Biochemist: Which surface does this 78-residue minibinder cover on its target, the Lin1244/Lin1753-like N-terminal domain-containing protein from Polaribacter sp. SA4-10?

Target: MNRKIKRLIKNFSGNGFLIYSFILTEIYRDKGYFLEWDNDADFDIFEALNISENLVNEVVNYSCLIGLFNQELWEEKNIITTKNIQEFWAKVAKIVKRKNQAVISDFLVKT

Starting binder: QTAEELANEIIKLLKESDDDDIDEEALKKAIKELLEEIFKEGGFSESVIDKFTKILRRVIRKYGRLVLIRVIKSFFED

Predicted starting complex, target first:
């Protein structure tokens, strides 16, 4: 398992793992390479996992601190993504020949 | 075993999608081994494993196998 994810589990235990896993499914399901954190995001996680909104925010902030998510996009634009997620999405889209490929230029993580 | 049970459920749901180009035994084995590693290294309680299982079932039913594969692989790729 990825060392950054092991660090997340060490600090937040199973609830941190669940929050991170749920957010990953939301990133990949919508645009496929980023998630726009809106007013309902905390409620959706609480409804799905029965985990407090405060803990969700703590886990997101820590995930940015350790580099699982891009900190600048999170703090400035409420966008959850990273270069690794965007690179992985691009690889899979090329393999699958998607008919309605999403525009990749939005919220791209550079250097 | 919860990892084996979840791998079996994943394969069953993928069969219902009418996608016949899958080596089911190889895919089941790979999924089972990845899930076993996640659960062993995480040391998760049964409650956490049950909630994670529900997340993966939702992904398979609503979003398909590619989203599932992306999520699982993200736990192992830097």

Structural biologist: A largely hydrophobic helical face around the target's Phe17, Leu18 and Tyr28, plus its N-terminus and a patch around Phe88. The structures and effects here are all predicted, and no binding has been measured.

Biochemist: Assume K51Y/F75H/D78R goes into the binder. Is binding predicted to drop?

Structural biologist: Binder Lys51 contacts target Leu18 and Leu49, Phe75 nestles against Ile5, Phe17 and Tyr20, and terminal Asp78 hydrogen-bonds to Asn2 and Asn84. Yes, predicted binding drops sharply. No reliable pose emerges to show which mutation is responsible.

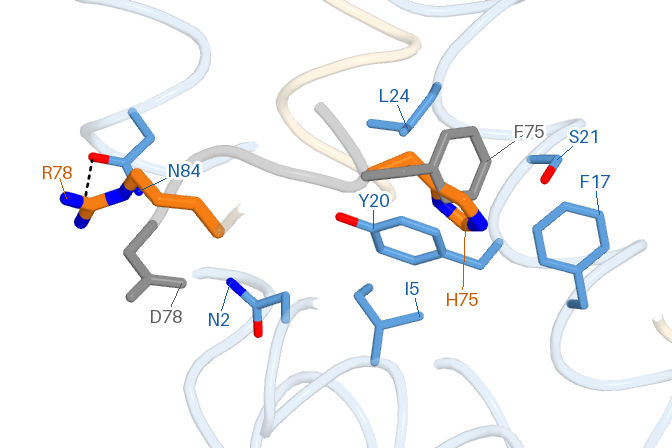
F75H/D78R near target Asn2, Phe17 and Asn84, with old side chains gray, new ones orange and target residues blue. Here and below, any dashes link polar atoms that lie close in one sampled model; a bond that most other predictions lack is treated as absent in the text.

Biochemist: What happens with K51F/R58N/R70K?

Structural biologist: Besides Lys51, this replaces helix 3's Arg58, salt-bridged to target Glu26, and helix 4's Arg70, lying against Tyr28, Phe88 and Val92. Predicted binding gets much weaker. The pose is uncertain, though losing the salt bridge may contribute.

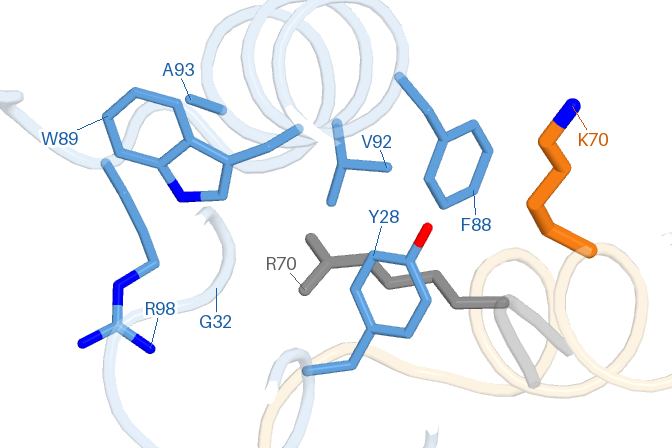
R70K near target Tyr28, Phe88 and Val92.

Biochemist: Following E37M/I55V/V67L, how does the binder compare with the start?

Structural biologist: Glu37 hydrogen-bonds to target Met1, Ile55 touches Leu49, and Val67 meets Tyr28. It is predicted to bind worse. Met37 loses that bond, Val55 moves to target Ser21 and Phe22, and Leu67 adds Phe88. The whole pose shifts, obscuring the cause.

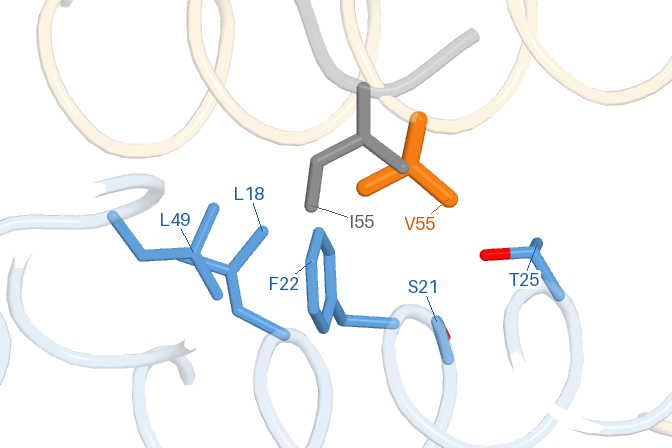
I55V near target Ser21, Phe22 and Leu49.

Biochemist: Does binding get worse or better with I38L/V48A/F75H?

Structural biologist: Ile38 and Phe75 both touch target Phe17, while Val48 covers Gly14 and Leu18. Worse, the prediction says. In a shifted pose, Leu38 adds target Met1 and His75 hydrogen-bonds to Ser21, but Ala48 only grazes the surface, so lost packing may outweigh those gains.

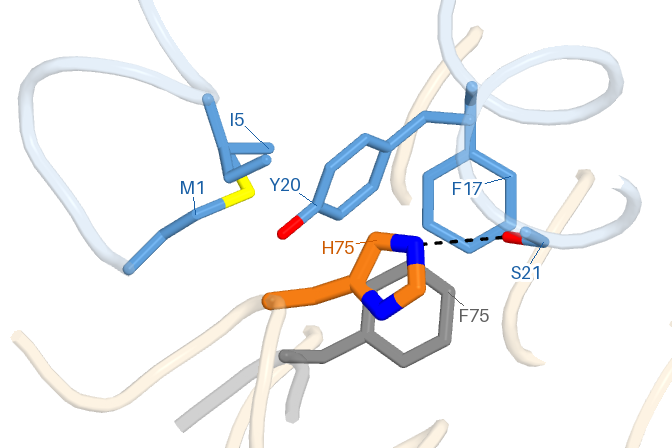
F75H near target Phe17, Tyr20 and Ser21.

Biochemist: Does G42K/V71R retain, exceed or fall short of the starting binding?

Structural biologist: Gly42 in helix 2 skims target Met1 and Ile9, and Val71 in helix 4 rests on Leu24 and Thr25. It is predicted to fall far short. No dependable pose remains; a long, charged arginine may not fit valine's niche.

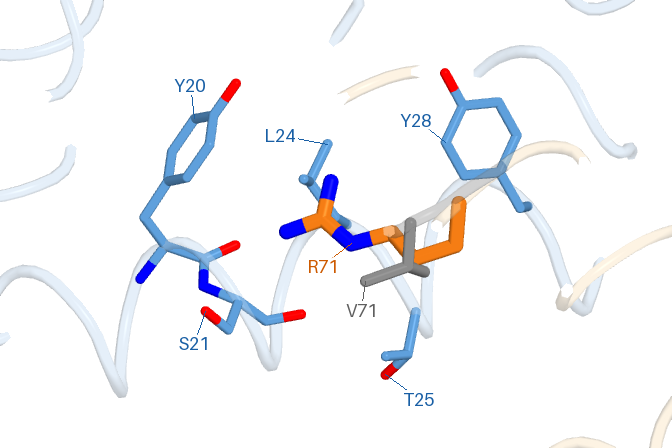
V71R laid onto the earlier pose, near target Leu24 and Thr25.

Biochemist: Suppose V48M/F75S is introduced. Should binding drop?

Structural biologist: Val48 covers target Gly14 and Leu18, and Phe75 occupies the patch around Tyr20. Yes, the predicted drop is steep. The binder's placement is unresolved, but serine is probably too small and polar for that patch.

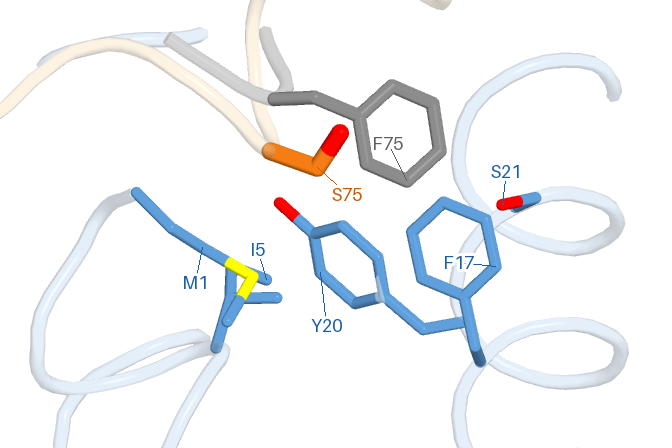
F75S near target Ile5, Phe17 and Tyr20.

Biochemist: What happens if we go with L66E/D78N?

Structural biologist: Leu66 in helix 4 touches target Val96, and Asp78 bonds to Asn2 and Asn84. Predicted binding improves, making this the best design so far. Glu66 has no stable partner, Asn78 keeps only the Asn84 bond, and binder Phe39 replaces Phe44 on target Ile9 and Gly14. These contacts leave the gain unexplained.

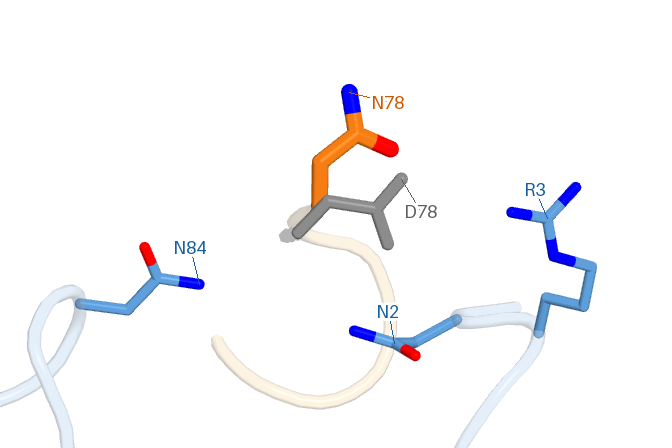
D78N near target Asn2, Arg3 and Asn84.

Biochemist: With F52I/F75S added, how does it compare?

Structural biologist: Both rings touch target Phe17, with helix 3's Phe52 also reaching Leu18 and Ser21. It is predicted to bind far worse. There is no trustworthy pose; shrinking both residues plausibly hollows out the hydrophobic center.

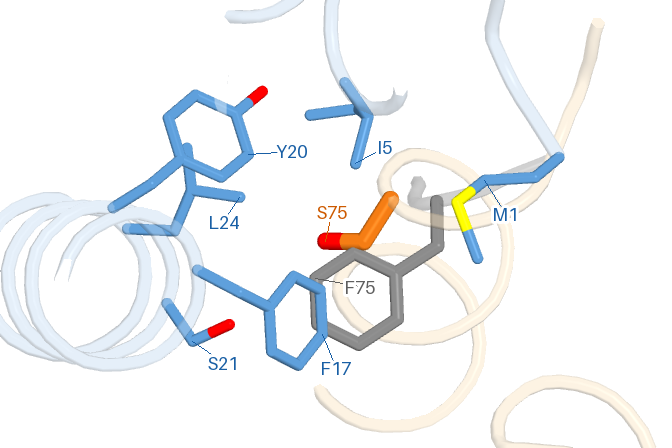
F75S near target Phe17, Tyr20 and Leu24.

Biochemist: Is K51W/R70D/F76K worse or better?

Structural biologist: Lys51 hydrogen-bonds to target Leu49's backbone, Arg70 lies on Tyr28 and Phe88, and Phe76 touches Met1. Much worse, by prediction. Again no pose is convincing. Every aromatic replacement of Lys51 fares badly, though always alongside other mutations.

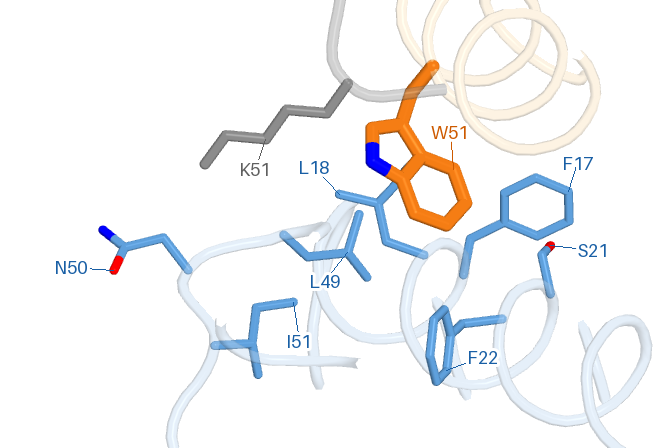
K51W near target Leu18 and Leu49.

Biochemist: Does F52I/K54L match, exceed or fall short of the best design so far?

Structural biologist: Phe52 covers target Phe17, Leu18 and Ser21, and Lys54 hydrogen-bonds to Ala48's backbone. Predicted binding falls far short. Ile52 loses Ser21, and Leu54 cannot make lysine's bond. That loss, or isoleucine's branching near the helix backbone, may be responsible.

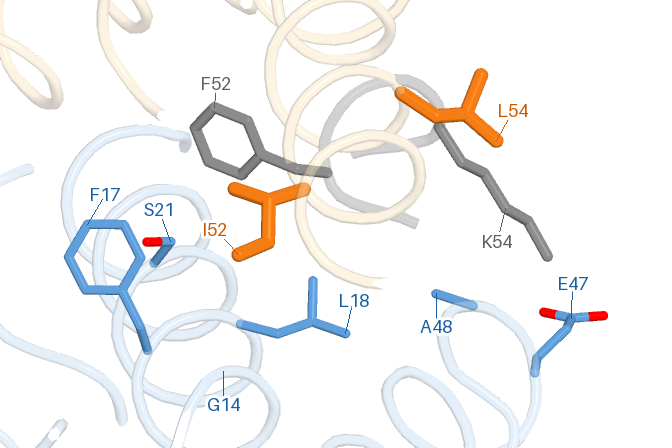
F52I/K54L near target Phe17, Leu18 and Ala48.

Biochemist: Assume V59T/F75L. Is binding expected to drop?

Structural biologist: Val59 in helix 3 touches target Thr25, and Phe75 meets Ile5, Phe17 and Tyr20. No, it is predicted to rise, and both mutations carry forward. Thr59 keeps its partner, while Leu75 contacts target Phe17, Tyr20 and Leu24, suggesting that this patch needs hydrophobic bulk but no ring.

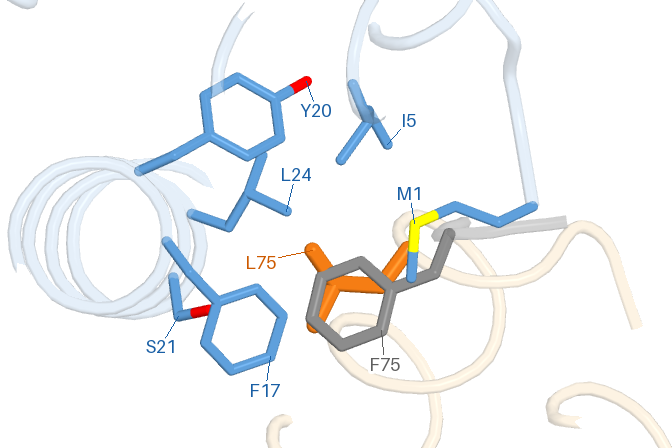
F75L near target Phe17, Tyr20 and Leu24.

Biochemist: What does F39M/S74T do to binding?

Structural biologist: Phe39 in helix 2 covers target Ile9, Ser13, Gly14 and Phe17, and Ser74 in helix 4 hydrogen-bonds to Tyr28. Predicted binding weakens. Thr74 keeps the bond, but Met39 disengages, perhaps the costlier change even though binder Phe44 steps in.

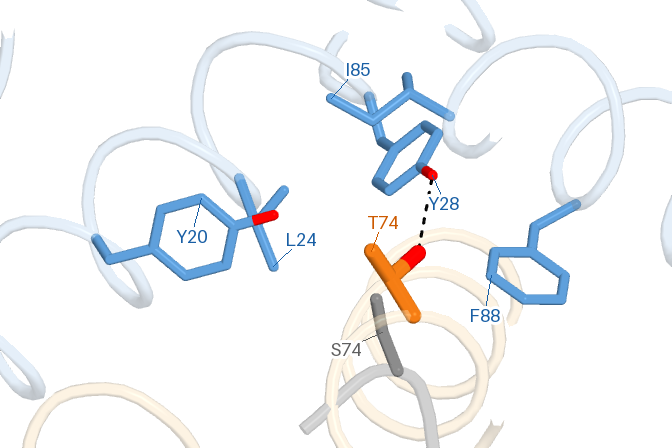
S74T near target Leu24 and Tyr28.

Biochemist: How does F39S/F76Y compare with the best design so far?

Structural biologist: Phe39 covers that same patch, and Phe76 touches target Met1. It is predicted to bind worse. Ser39 only brushes the target and Tyr76 has no lasting contact, so reduced hydrophobic packing is a likely cause.

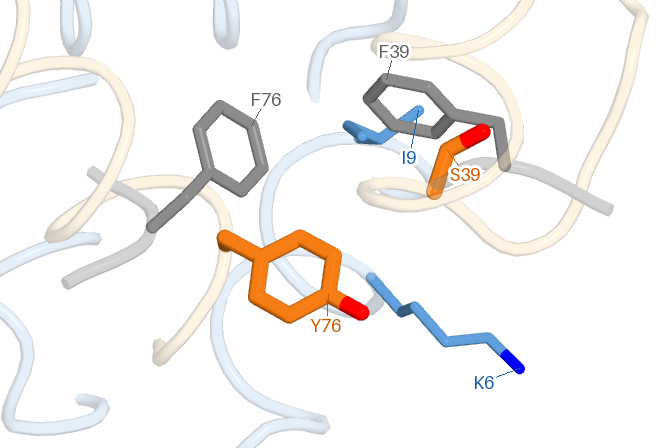
F39S/F76Y near target Lys6 and Ile9, with the old binder laid onto the new pose.

Biochemist: Worse or better with G42E/F52L/K73M?

Structural biologist: Only Phe52 has steady partners here, target Phe17, Leu18 and Ser21. Worse, as modelled. Leu52 loses Ser21, while Glu42 gains target Ile9 and Met73 gains Phe88, Lys91 and Ile95. Binder Leu35 and Ile38 leave Phe17, possibly offsetting those additions.

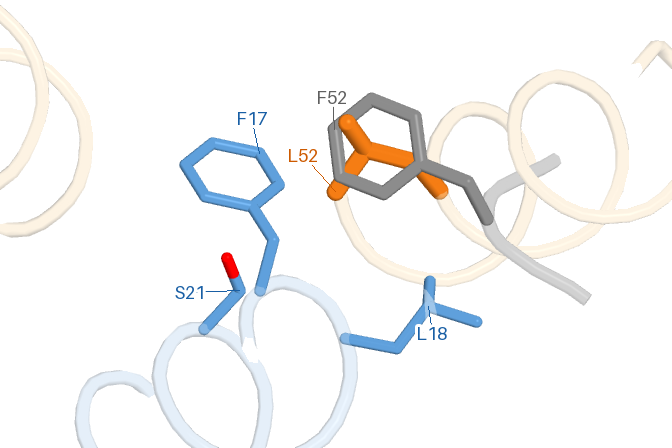
F52L near target Phe17, Leu18 and Ser21.

Biochemist: Does K15E/F52L/R70N retain, exceed or fall short of the best binding so far?

Structural biologist: Lys15 in helix 1 has no regular partner, Phe52 sits as before, and Arg70 touches target Tyr28 and Phe88. It is predicted to exceed it, so all three are kept. Glu15 reaches target Ile95, Leu52 holds Phe17 and Leu18, and Asn70 meets Tyr28 and Val92. Binder Phe44 takes over from Phe39 again. Since F52L also appears in a losing variant, its companions probably make the difference.

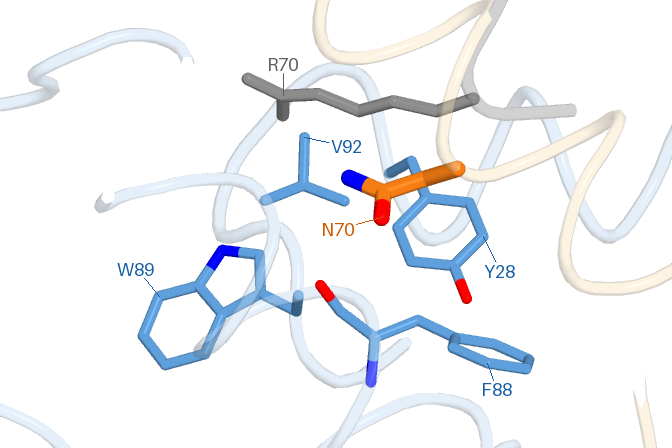
R70N near target Tyr28 and Val92.

Biochemist: Suppose we add V48I/L52N/E77F. Does predicted binding drop?

Structural biologist: Val48 touches target Gly14 and Leu18, Leu52 meets Phe17 and Leu18, and Glu77 in the tail contacts Asn2 and Phe88. Yes, a large drop is predicted. Ile48 loses Leu18, and Phe77 scarcely reaches Phe88. Asn52 hydrogen-bonds to target Ser21, but burying its amide against hydrophobic residues is probably costly.

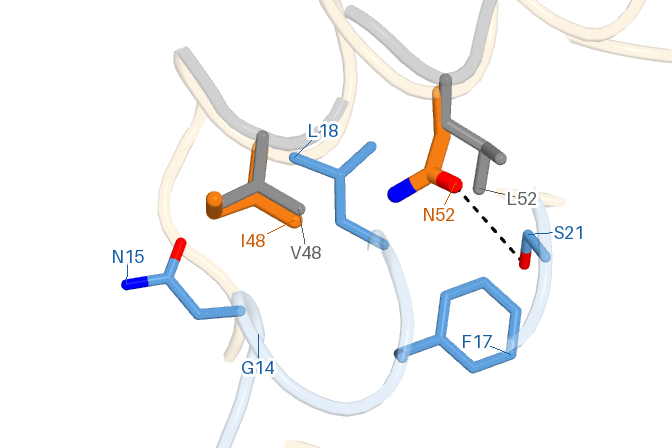
V48I/L52N near target Gly14, Phe17 and Leu18.

Biochemist: What happens with G42E/I55L/I72L?

Structural biologist: Ile55 in helix 3 touches target Phe22 and Leu49, while Gly42 and Ile72 lack stable contacts. Predicted binding improves, and all three stay. Glu42 forms a salt bridge with target Lys6, Leu55 spans Ser21, Phe22 and Thr25, and Leu72 remains unengaged. Charge pairing and packing may both help, though G42E also occurs in a weaker variant, without that bridge.

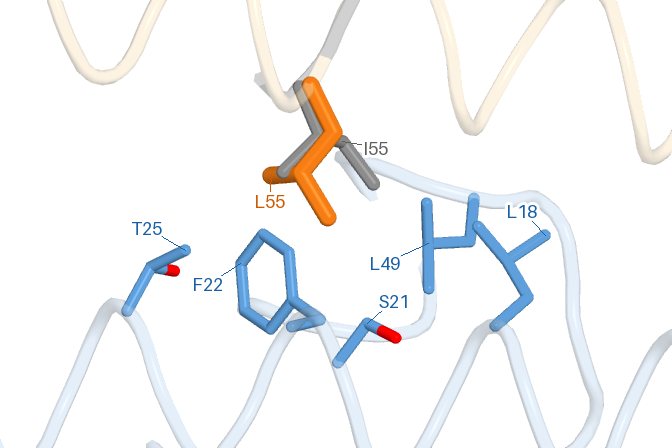
I55L near target Ser21, Phe22 and Thr25.

Biochemist: Which design is best overall?

Structural biologist: The one carrying K15E/G42E/F52L/I55L/V59T/L66E/R70N/I72L/F75L/D78N. It is predicted to bind far better than the start, with a confidently modelled interface.

Final binder: QTAEELANEIIKLLEESDDDDIDEEALKKAIKELLEEIFKEEGFSESVIDKLTKLLRRTIRKYGREVLINVLKSLFEN

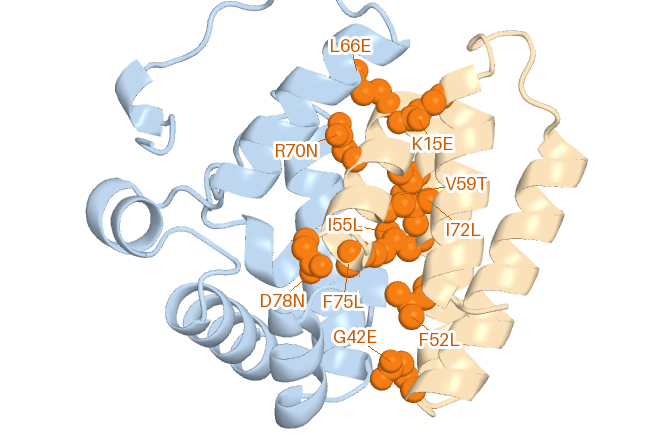
The final complex, with the target pale blue, the binder pale orange and side chains that differ from the start as orange spheres.

Biochemist: So what does this target want from a binder?

Structural biologist: The predictions favor a hydrophobic center. That means a phenylalanine, here binder Phe44, over target Ile9, Gly14 and Phe17; leucines at binder positions 52, 55 and 75 along the target helix from Phe17 to Thr25; and compact valines at 48 and 71.

Around it they favor polar partners: binder Lys51 bonding to target Leu49's backbone, a hydroxyl at 74 for target Tyr28, and glutamates at 42 and 66 facing target Lys6 and Arg98.

They disfavor serine or histidine at binder position 75, isoleucine or asparagine at 52, aromatics at 51 and arginine at 71. Every variant combines mutations, so each of these preferences remains an inference.